# Tuning a nanobody against a Deinococcus phospholipase A2

A tryptophan, with its broad aromatic ring, marks this site on a phospholipase A2 from an unclassified Deinococcus. It lies in a loop, flanked by the target's amino terminus and a short hydrophobic stretch of helix. The binder is a 117-residue nanobody, numbered sequentially rather than by an antibody scheme. All structures and binding outcomes here are computational estimates, and none has been measured.

Target sequence: MAVVKRLGWGTPEAFAAARPRLEPLWPALDWENNGCSTPQGLGLGYRDDFAPACVVHDFAYHNLRVLEPTAANRRASDEAFRVNLRAICARKALAARPACLSAAEAYYRAVRVRGHTRFAPGT

Starting nanobody: QVQLVESGGGLVQAGGSLRLSCAASGITSGIAIMAWYRQDPGKQRALVARITSRGVTSYDDSVKGRFTISRDNAKNTVHLQMNSLKPEDTAVYYCNALDLDLEESYWGQGTQVTVSS

The two are predicted to dock like this:
């Protein structure tokens, strides 16, 4: 379980660096993603920016929901997501950061409110 | 030393059934995922079915409703019940076990399944 949490609660850069080696070794893990969903209409202009964070969050949800589906693990996945979204915004010019951070918070709130349905096993 | 041994393969006519078994020995920690893969001549291994230690299953679309994966955590065994077999199911089937805490992946030697018309 440590490897799933290390990747799924880590950075998009660490995930992208590890995936070419680890995906062929462990193809029974779920490596699929749908990119970012638009949260409540606030995703315009940020979907591509936030895609790397969404990929990591999808990996955490898809594997933890079938391996260790706890509220604590979902919360940790969502907190890691929030951190990654904010880090993306920190790379923007100072004038652009407030709007980016508002979008990041909207994305985070969306997974907090709605993520329990995505975190359920596919039954 | 972890070893996975498959059994239950063989020749069967279309519409028939087979039950594959895989026993894992030498296990010192929990196996998070056990799975069955198939390999067609000249192709890479493809996932057929997987089951987690919590009993959550996932299947390739081509086998849903015909194949059933199950596991016994106490014995570290996994089974694949293969019903309504088709000639297209002919392949070598491999057992796989993932220890996500030790970061180890183990493979069996494979068992041949042949479905004749």
């Amino acid at each position: 379980m440590a490897v799933v949490k290390r990747l799924g609660w880590g950075t998009p850069e660490a995930f992208a660096a590890a995936r070419p080696r680890l995906e062929p070794l462990w193809p029974a893990l779920d490596w699929e993603n749908n990119g970012c969903s638009t949260p409540q209409g606030l995703g315009l202009g940020y979907r591509d920016d936030f895609a790397p964070a969404c990929v990591v969050h999808d990996f955490a949800y898809h594997n933890l929901r079938v391996l260790e589906p706890t509220a604590a693990n979902r919360r940790a996945s969502d907190e890691a997501f929030r951190v990654n979204l904010r880090a993306i915004c920190a790379r923007k010019a100072l004038a652009a950061r407030p709007a980016c951070l508002s979008a990041a918070e909207a994305y985070y709130r969306a997974v907090r409110v709605r993520g329990h349905t995505r975190f359920a096993p596919g039954t | 030393q972890v070893q996975l041994v498959e059994s239950g393969g063989g020749l069967v006519q279309a519409g028939g059934s087979l039950r594959l078994s895989c026993a894992a020995s030498g296990i010192t920690s929990g196996i998070a995922i056990m799975a069955w893969y198939r390999q067609d001549p000249g192709k890479q291994r493809a996932l057929v079915a997987r089951i987690t230690s919590r009993g959550v299953t996932s299947y390739d679309d081509s086998v849903k409703g015909r194949f059933t994966i199950s596991r016994d955590n106490a014995k570290n065994t996994v089974h694949l019940q293969m019903n309504s077999l088709k000639p297209e199911d002919t392949a070598v089937y491999y057992c796989n076990a993932l220890d996500l805490d030790l970061e180890e992946s183990y493979w069996g030697q494979g068992t041949q399944v042949t479905v004749s018309s």

At the start, the nanobody's CDR3 lies against target M1, V3, R6 and W26, while its CDR2 reaches target V66, L67 and P69. Between them, nanobody I33, Y37 and R50 meet the target loop around A28. Each design is made from the best design so far and compared with it.

## I33W and D101V

Nanobody I33, in CDR1, rests against target A28 and L67, and D101, in CDR3, hydrogen-bonds to the backbone of target M1. Together, I33W and D101V are predicted to impair binding. No reliable complex emerges. Tryptophan may be too bulky here, and valine's side chain cannot hydrogen-bond, but either could be responsible.

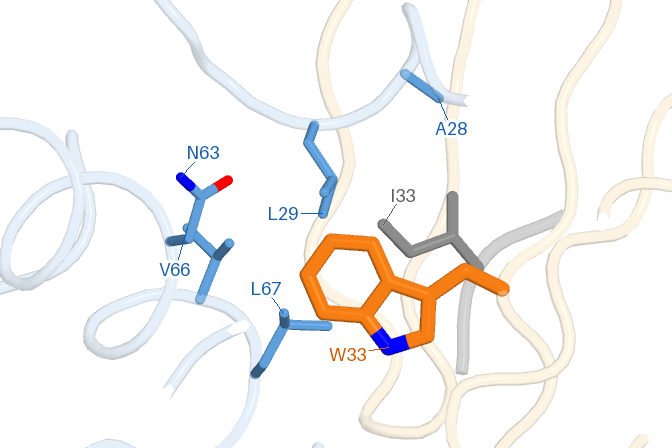
I33W is overlaid on the earlier pose near target A28 and L67, with the old side chain gray, the new one orange and target residues blue. Only one of the repeated predictions is pictured each time, with dashes for its possible hydrogen bonds; the text counts only contacts that most of the models share.

## L98R

L98, in CDR3, touches target W26 and A28. Arginine in its place is expected to hurt, and the model cannot place this nanobody with confidence. A charge probably sits poorly against these nonpolar neighbors.

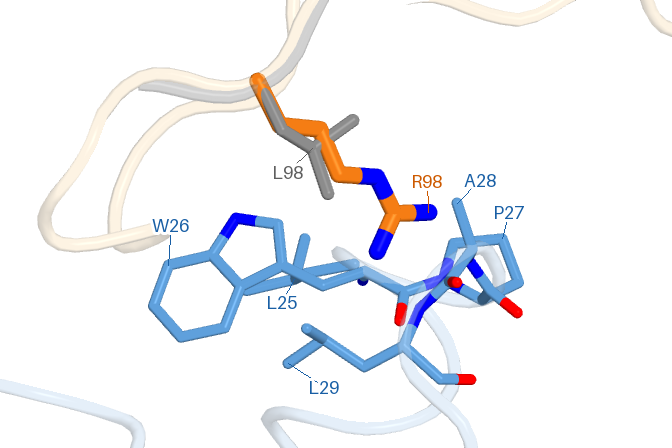
L98R is overlaid on the earlier pose beside target W26, A28 and L29.

## T52Y and S105T

T52, in CDR2, contacts target V66 and L67 and hydrogen-bonds to the V66 backbone. S105, in CDR3, only grazes target L25 and W26. This pair is predicted to improve binding, and both substitutions carry forward.

Y52 gives up the hydrogen bond but still covers V66 and L67, while T105 settles against W26. Nanobody I33 and L98 now reach target L29, and Y37 bonds to the P27 backbone, although some CDR3 contacts with M1, V3 and A28 go. Better nonpolar coverage may explain the gain, which belongs to the pair.

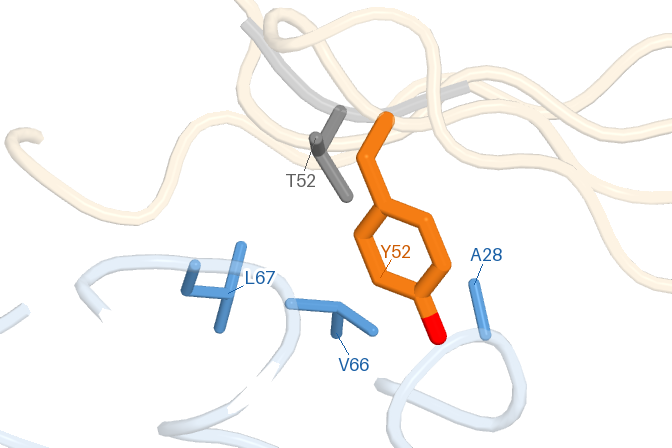
T52Y is shown with target V66, L67 and A28.

## R54G and E103R

R54, in CDR2, lies along target L67 and P69. E103, in CDR3, touches target V3 and W26 and forms a salt bridge with R6. The two substitutions are expected to hurt badly, and the binding mode becomes uncertain. Glycine removes a whole side chain, while R103 would face another positive charge, so both are plausible causes.

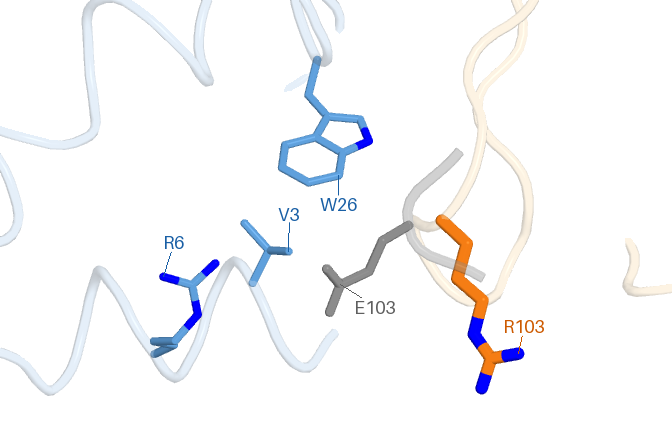
E103R is shown with target V3, R6 and W26.

## L98F

L98 now sits against target W26 and L29. Phenylalanine here is predicted to improve binding greatly, and this becomes the best design so far.

F98 keeps the same partners, and its flat ring probably fits against the tryptophan more fully. Backbone hydrogen bonds also appear, from nanobody E103 to target W26 and from T105 to the L25 main chain. These seem to outweigh the contacts that R50 loses with target L29 and D30, and L100 with V4.

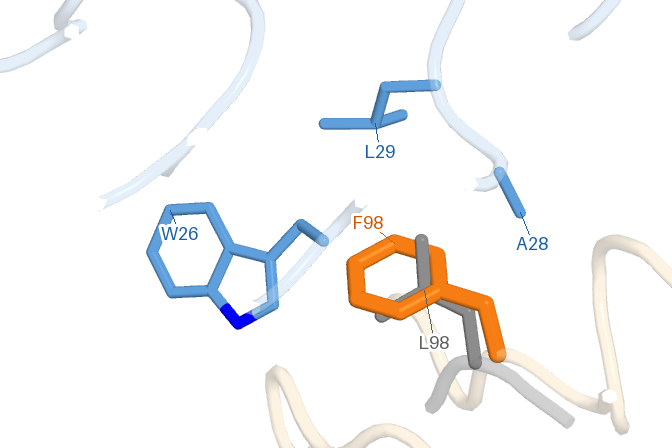
L98F is shown with target W26, A28 and L29.

## R54Y and L100E

R54 touches target P69. L100, in CDR3, contacts target M1 and L67 and shares a main-chain hydrogen bond with M1. The combination is predicted to impair binding severely.

Y54 shifts toward V66 and L67, and E100 keeps only its packing against M1. A carboxylate among hydrophobic groups is a likely cost, though the tyrosine may contribute.

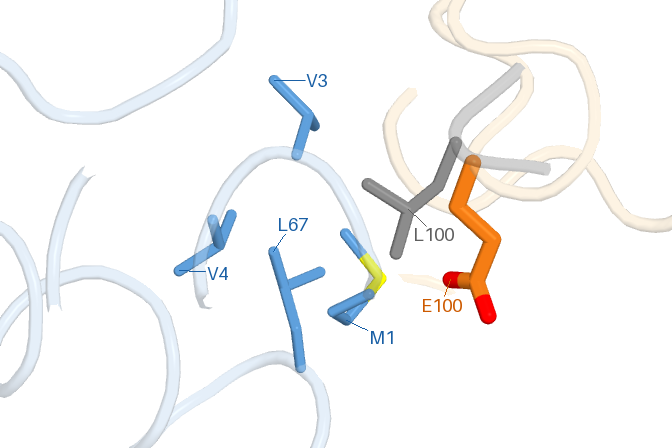
L100E is shown with target M1, V3, V4 and L67.

## V56D and L100I

V56, in CDR2, touches target V66, and L100 still holds target M1 and L67. These substitutions are expected to help, and both are kept.

D56 stays against V66. I100 contacts M1 and V3 without the main-chain bond, and nanobody R54 regains target L67. Isoleucine may suit the greasy amino terminus well, but its share cannot be separated from the aspartate's.

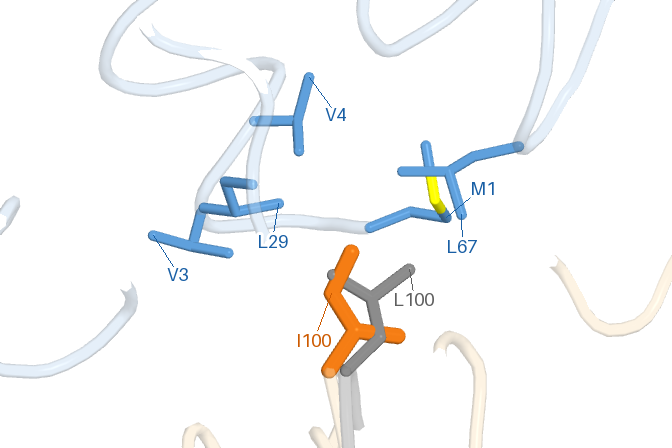
L100I is shown with target M1, V3, L29 and L67.

## R50H

R50, in CDR2, hydrogen-bonds to the backbone of target A28 and forms a salt bridge with D30. Histidine is predicted to impair binding sharply, leaving no dependable pose. Shorter and mostly uncharged, it probably cannot serve both partners as arginine does.

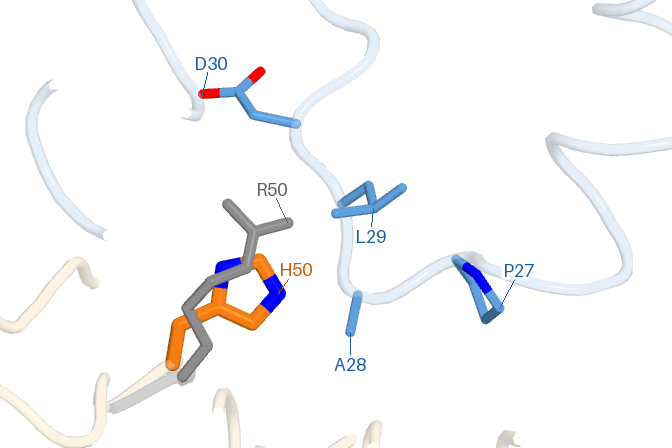
R50H is shown with target A28, L29 and D30.

## I33R and I100Q

I33 rests on target A28 and L29, and I100 on target M1 and V3. Replacing both is expected to hurt a great deal, and the model finds no convincing arrangement. Each substitution puts a polar group against nonpolar surface, which likely costs water contacts without offering good new partners.

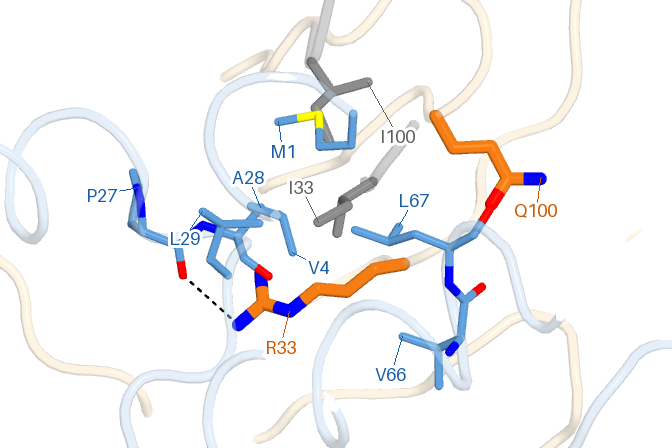
I33R and I100Q are shown with target M1, A28, L29 and L67.

## I33V and D56Q

Here I33, beside target A28 and L29, loses a carbon, and D56, beside target V66, becomes a longer, neutral residue. This design is predicted to impair binding markedly.

V33 reaches A28 but not L29, Q56 still touches V66, and nanobody R54 loses target L67. Valine may leave a gap, although glutamine's part is unknown.

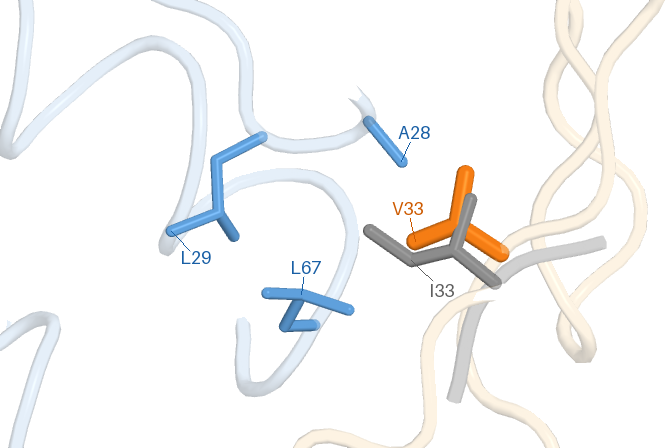
I33V is shown with target A28, L29 and L67.

## I33W and Y52K

I33 contacts target A28 and L29, while Y52 covers target V66 and L67. Tryptophan and lysine together are expected to hurt considerably, and no trustworthy complex forms. Crowding at 33 is again possible, as is a mismatch between lysine's charge and the hydrophobic helix.

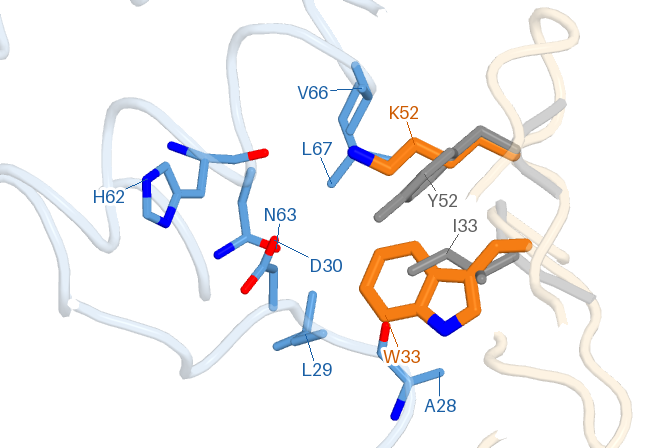
I33W and Y52K are overlaid on the earlier pose near target A28, L29, V66 and L67.

## R50Y and F98L

R50 bonds to target A28 and D30, and F98 lies against target W26 and L29. The pair is predicted to impair binding greatly, with no settled pose. Tyrosine cannot form the salt bridge, and leucine undoes an earlier large gain, so both probably matter.

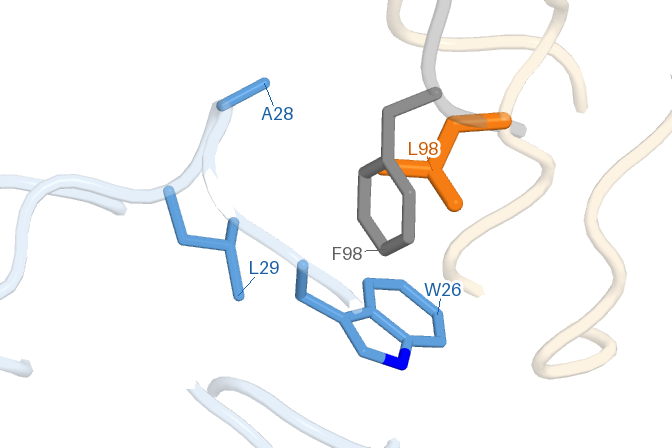
F98L is shown with target W26, A28 and L29.

## D101P and T105Y

D101 now only brushes target M1, and T105 hydrogen-bonds to the backbone of target L25. Changing both is expected to hurt badly. The nanobody's placement becomes unreliable, perhaps because proline constrains CDR3 or because tyrosine is too large beside the target loop.

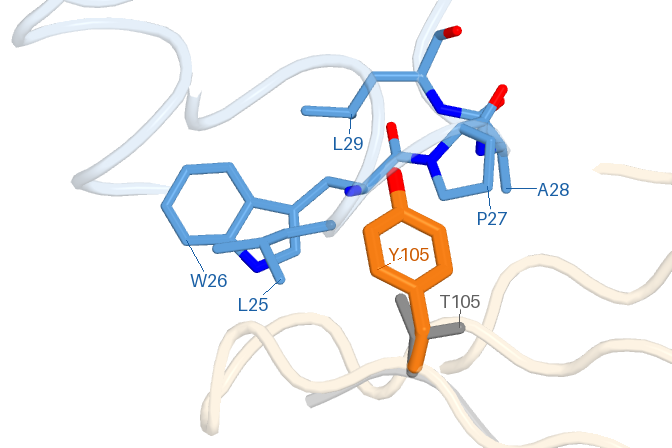
T105Y is overlaid on the earlier pose near target L25, W26 and P27.

## Y52V

The ring of Y52 spans target V66 and L67. Valine is predicted to impair binding. It touches the same residues, so the likely difference is how much of their surface a small side chain can cover.

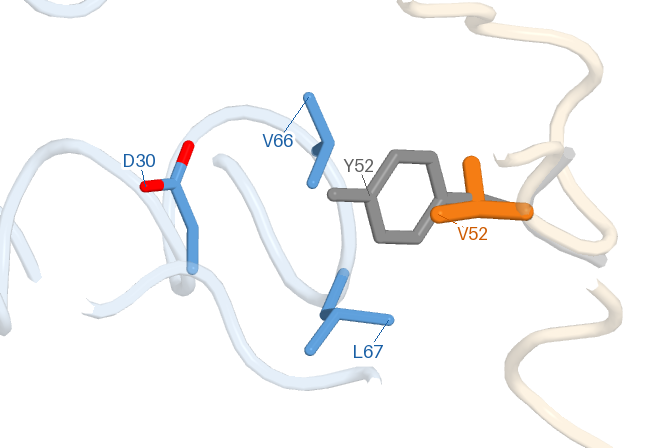
Y52V is shown with target V66, L67 and D30.

## S53K and D101E

S53, in CDR2, makes no lasting contact with the target, and D101 grazes target M1. These substitutions are expected to help, giving a new best design so far. K53 remains out of steady contact and E101 still only skims M1, so the contacts do not explain the gain.

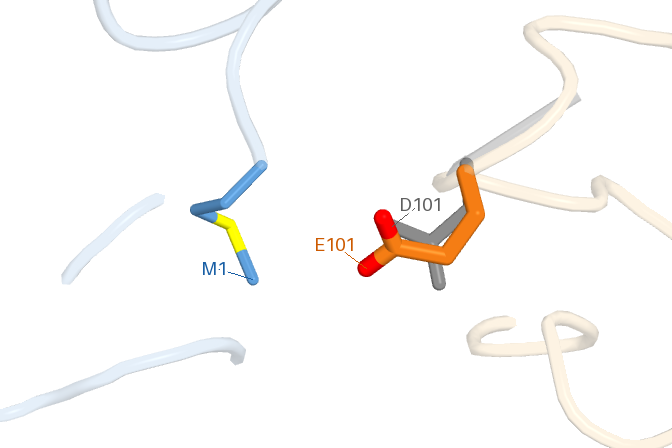
D101E is shown with target M1.

## Y52T and F98L

Y52 contacts target V66 and L67, and F98 target W26 and L29. Restoring both starting residues is predicted to impair binding severely, and the pose is left in doubt. This agrees with the single substitutions, which favor a ring over a smaller hydrophobic side chain at each position.

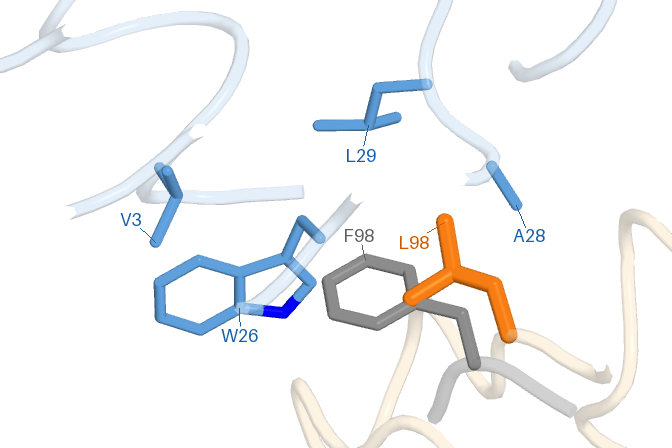
F98L is shown with target V3, W26, A28 and L29.

## R50P and Y52F

R50 holds target A28 and D30, near where Y52 meets target V66 and L67. This design is expected to hurt greatly and yields no credible complex. Proline removes arginine's bonds and may distort the strand. It is the likelier cause, so little can be learned about the tyrosine's hydroxyl.

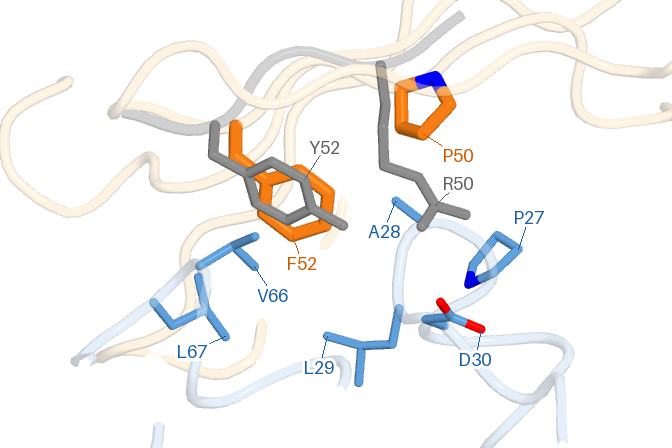
R50P and Y52F are shown with target A28, D30, V66 and L67.

## D56S

D56 sits against target V66. Serine is predicted to leave binding about the same and is not adopted. S56 keeps that contact, while nanobody Y37 loses its hydrogen bond to the target A28 backbone. The negative charge at 56 therefore seems dispensable.

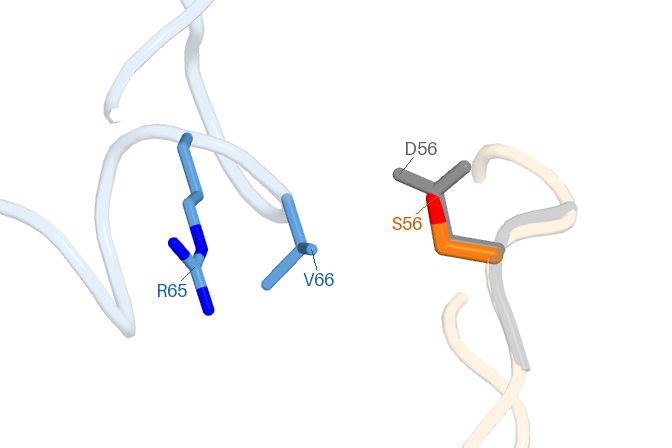
D56S is shown with target R65 and V66.

## R54F and I100V

R54 lies along target L67 and P69, and I100 contacts target M1 and V3. Together these substitutions are expected to hurt. F54 makes only glancing contact with V66, L67 and P69, and V100 keeps M1 but misses V3. Both appear to give up useful reach.

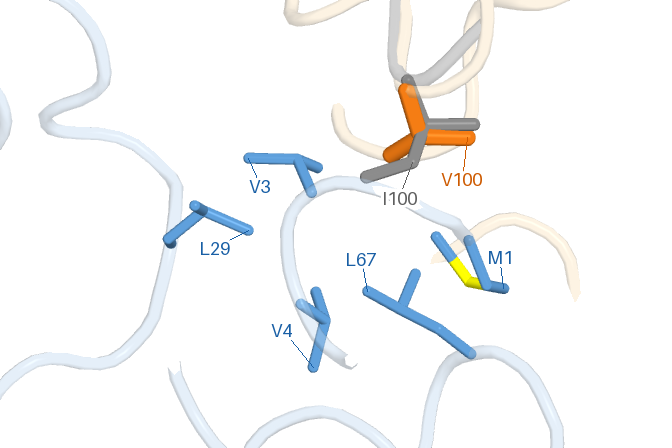
I100V is shown with target M1, V3 and V4.

## The final design

The best design overall is the one completed by S53K and D101E. It also carries T52Y, V56D, L98F, L100I and S105T. Its interface is modelled with confidence, and it is predicted to bind far better than the starting nanobody.

Final nanobody: QVQLVESGGGLVQAGGSLRLSCAASGITSGIAIMAWYRQDPGKQRALVARIYKRGDTSYDDSVKGRFTISRDNAKNTVHLQMNSLKPEDTAVYYCNAFDIELEETYWGQGTQVTVSS

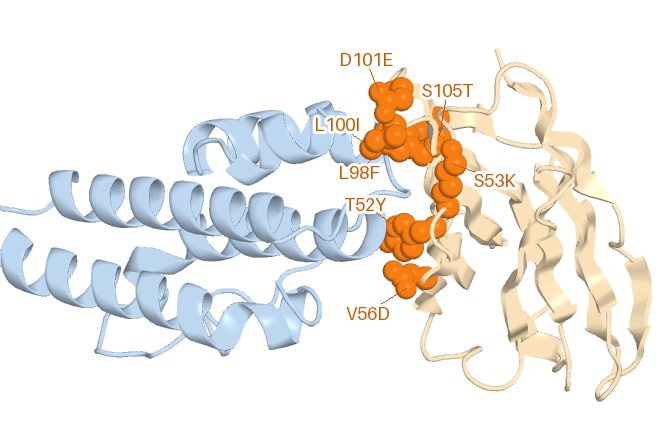
The final complex shows the target in pale blue and the nanobody in pale orange, with side chains that differ from the start as orange spheres.

## What this target wants

The predictions favor aromatic cover on two hydrophobic patches: phenylalanine at nanobody position 98 against target W26 and L29, and tyrosine at 52 across target V66 and L67. They also favor arginine at 50, which reaches both the target A28 backbone and D30. Single substitutions support each of these choices.

Paired substitutions give weaker evidence for isoleucine at 33 against target A28 and L29, isoleucine at 100 against M1 and V3, arginine at 54 along L67 and P69, and glutamate at 103 opposite R6. Nanobody Y37, never varied, and T105 add hydrogen bonds to the target loop's backbone. Position 56 accepts aspartate or serine, while K53 and E101 are favored as a pair for unclear reasons.

The predictions argue against charged or polar side chains at 33, 98 and 100, shrinking the rings at 52 and 98, making 33 bulkier or smaller, and giving up either salt bridge.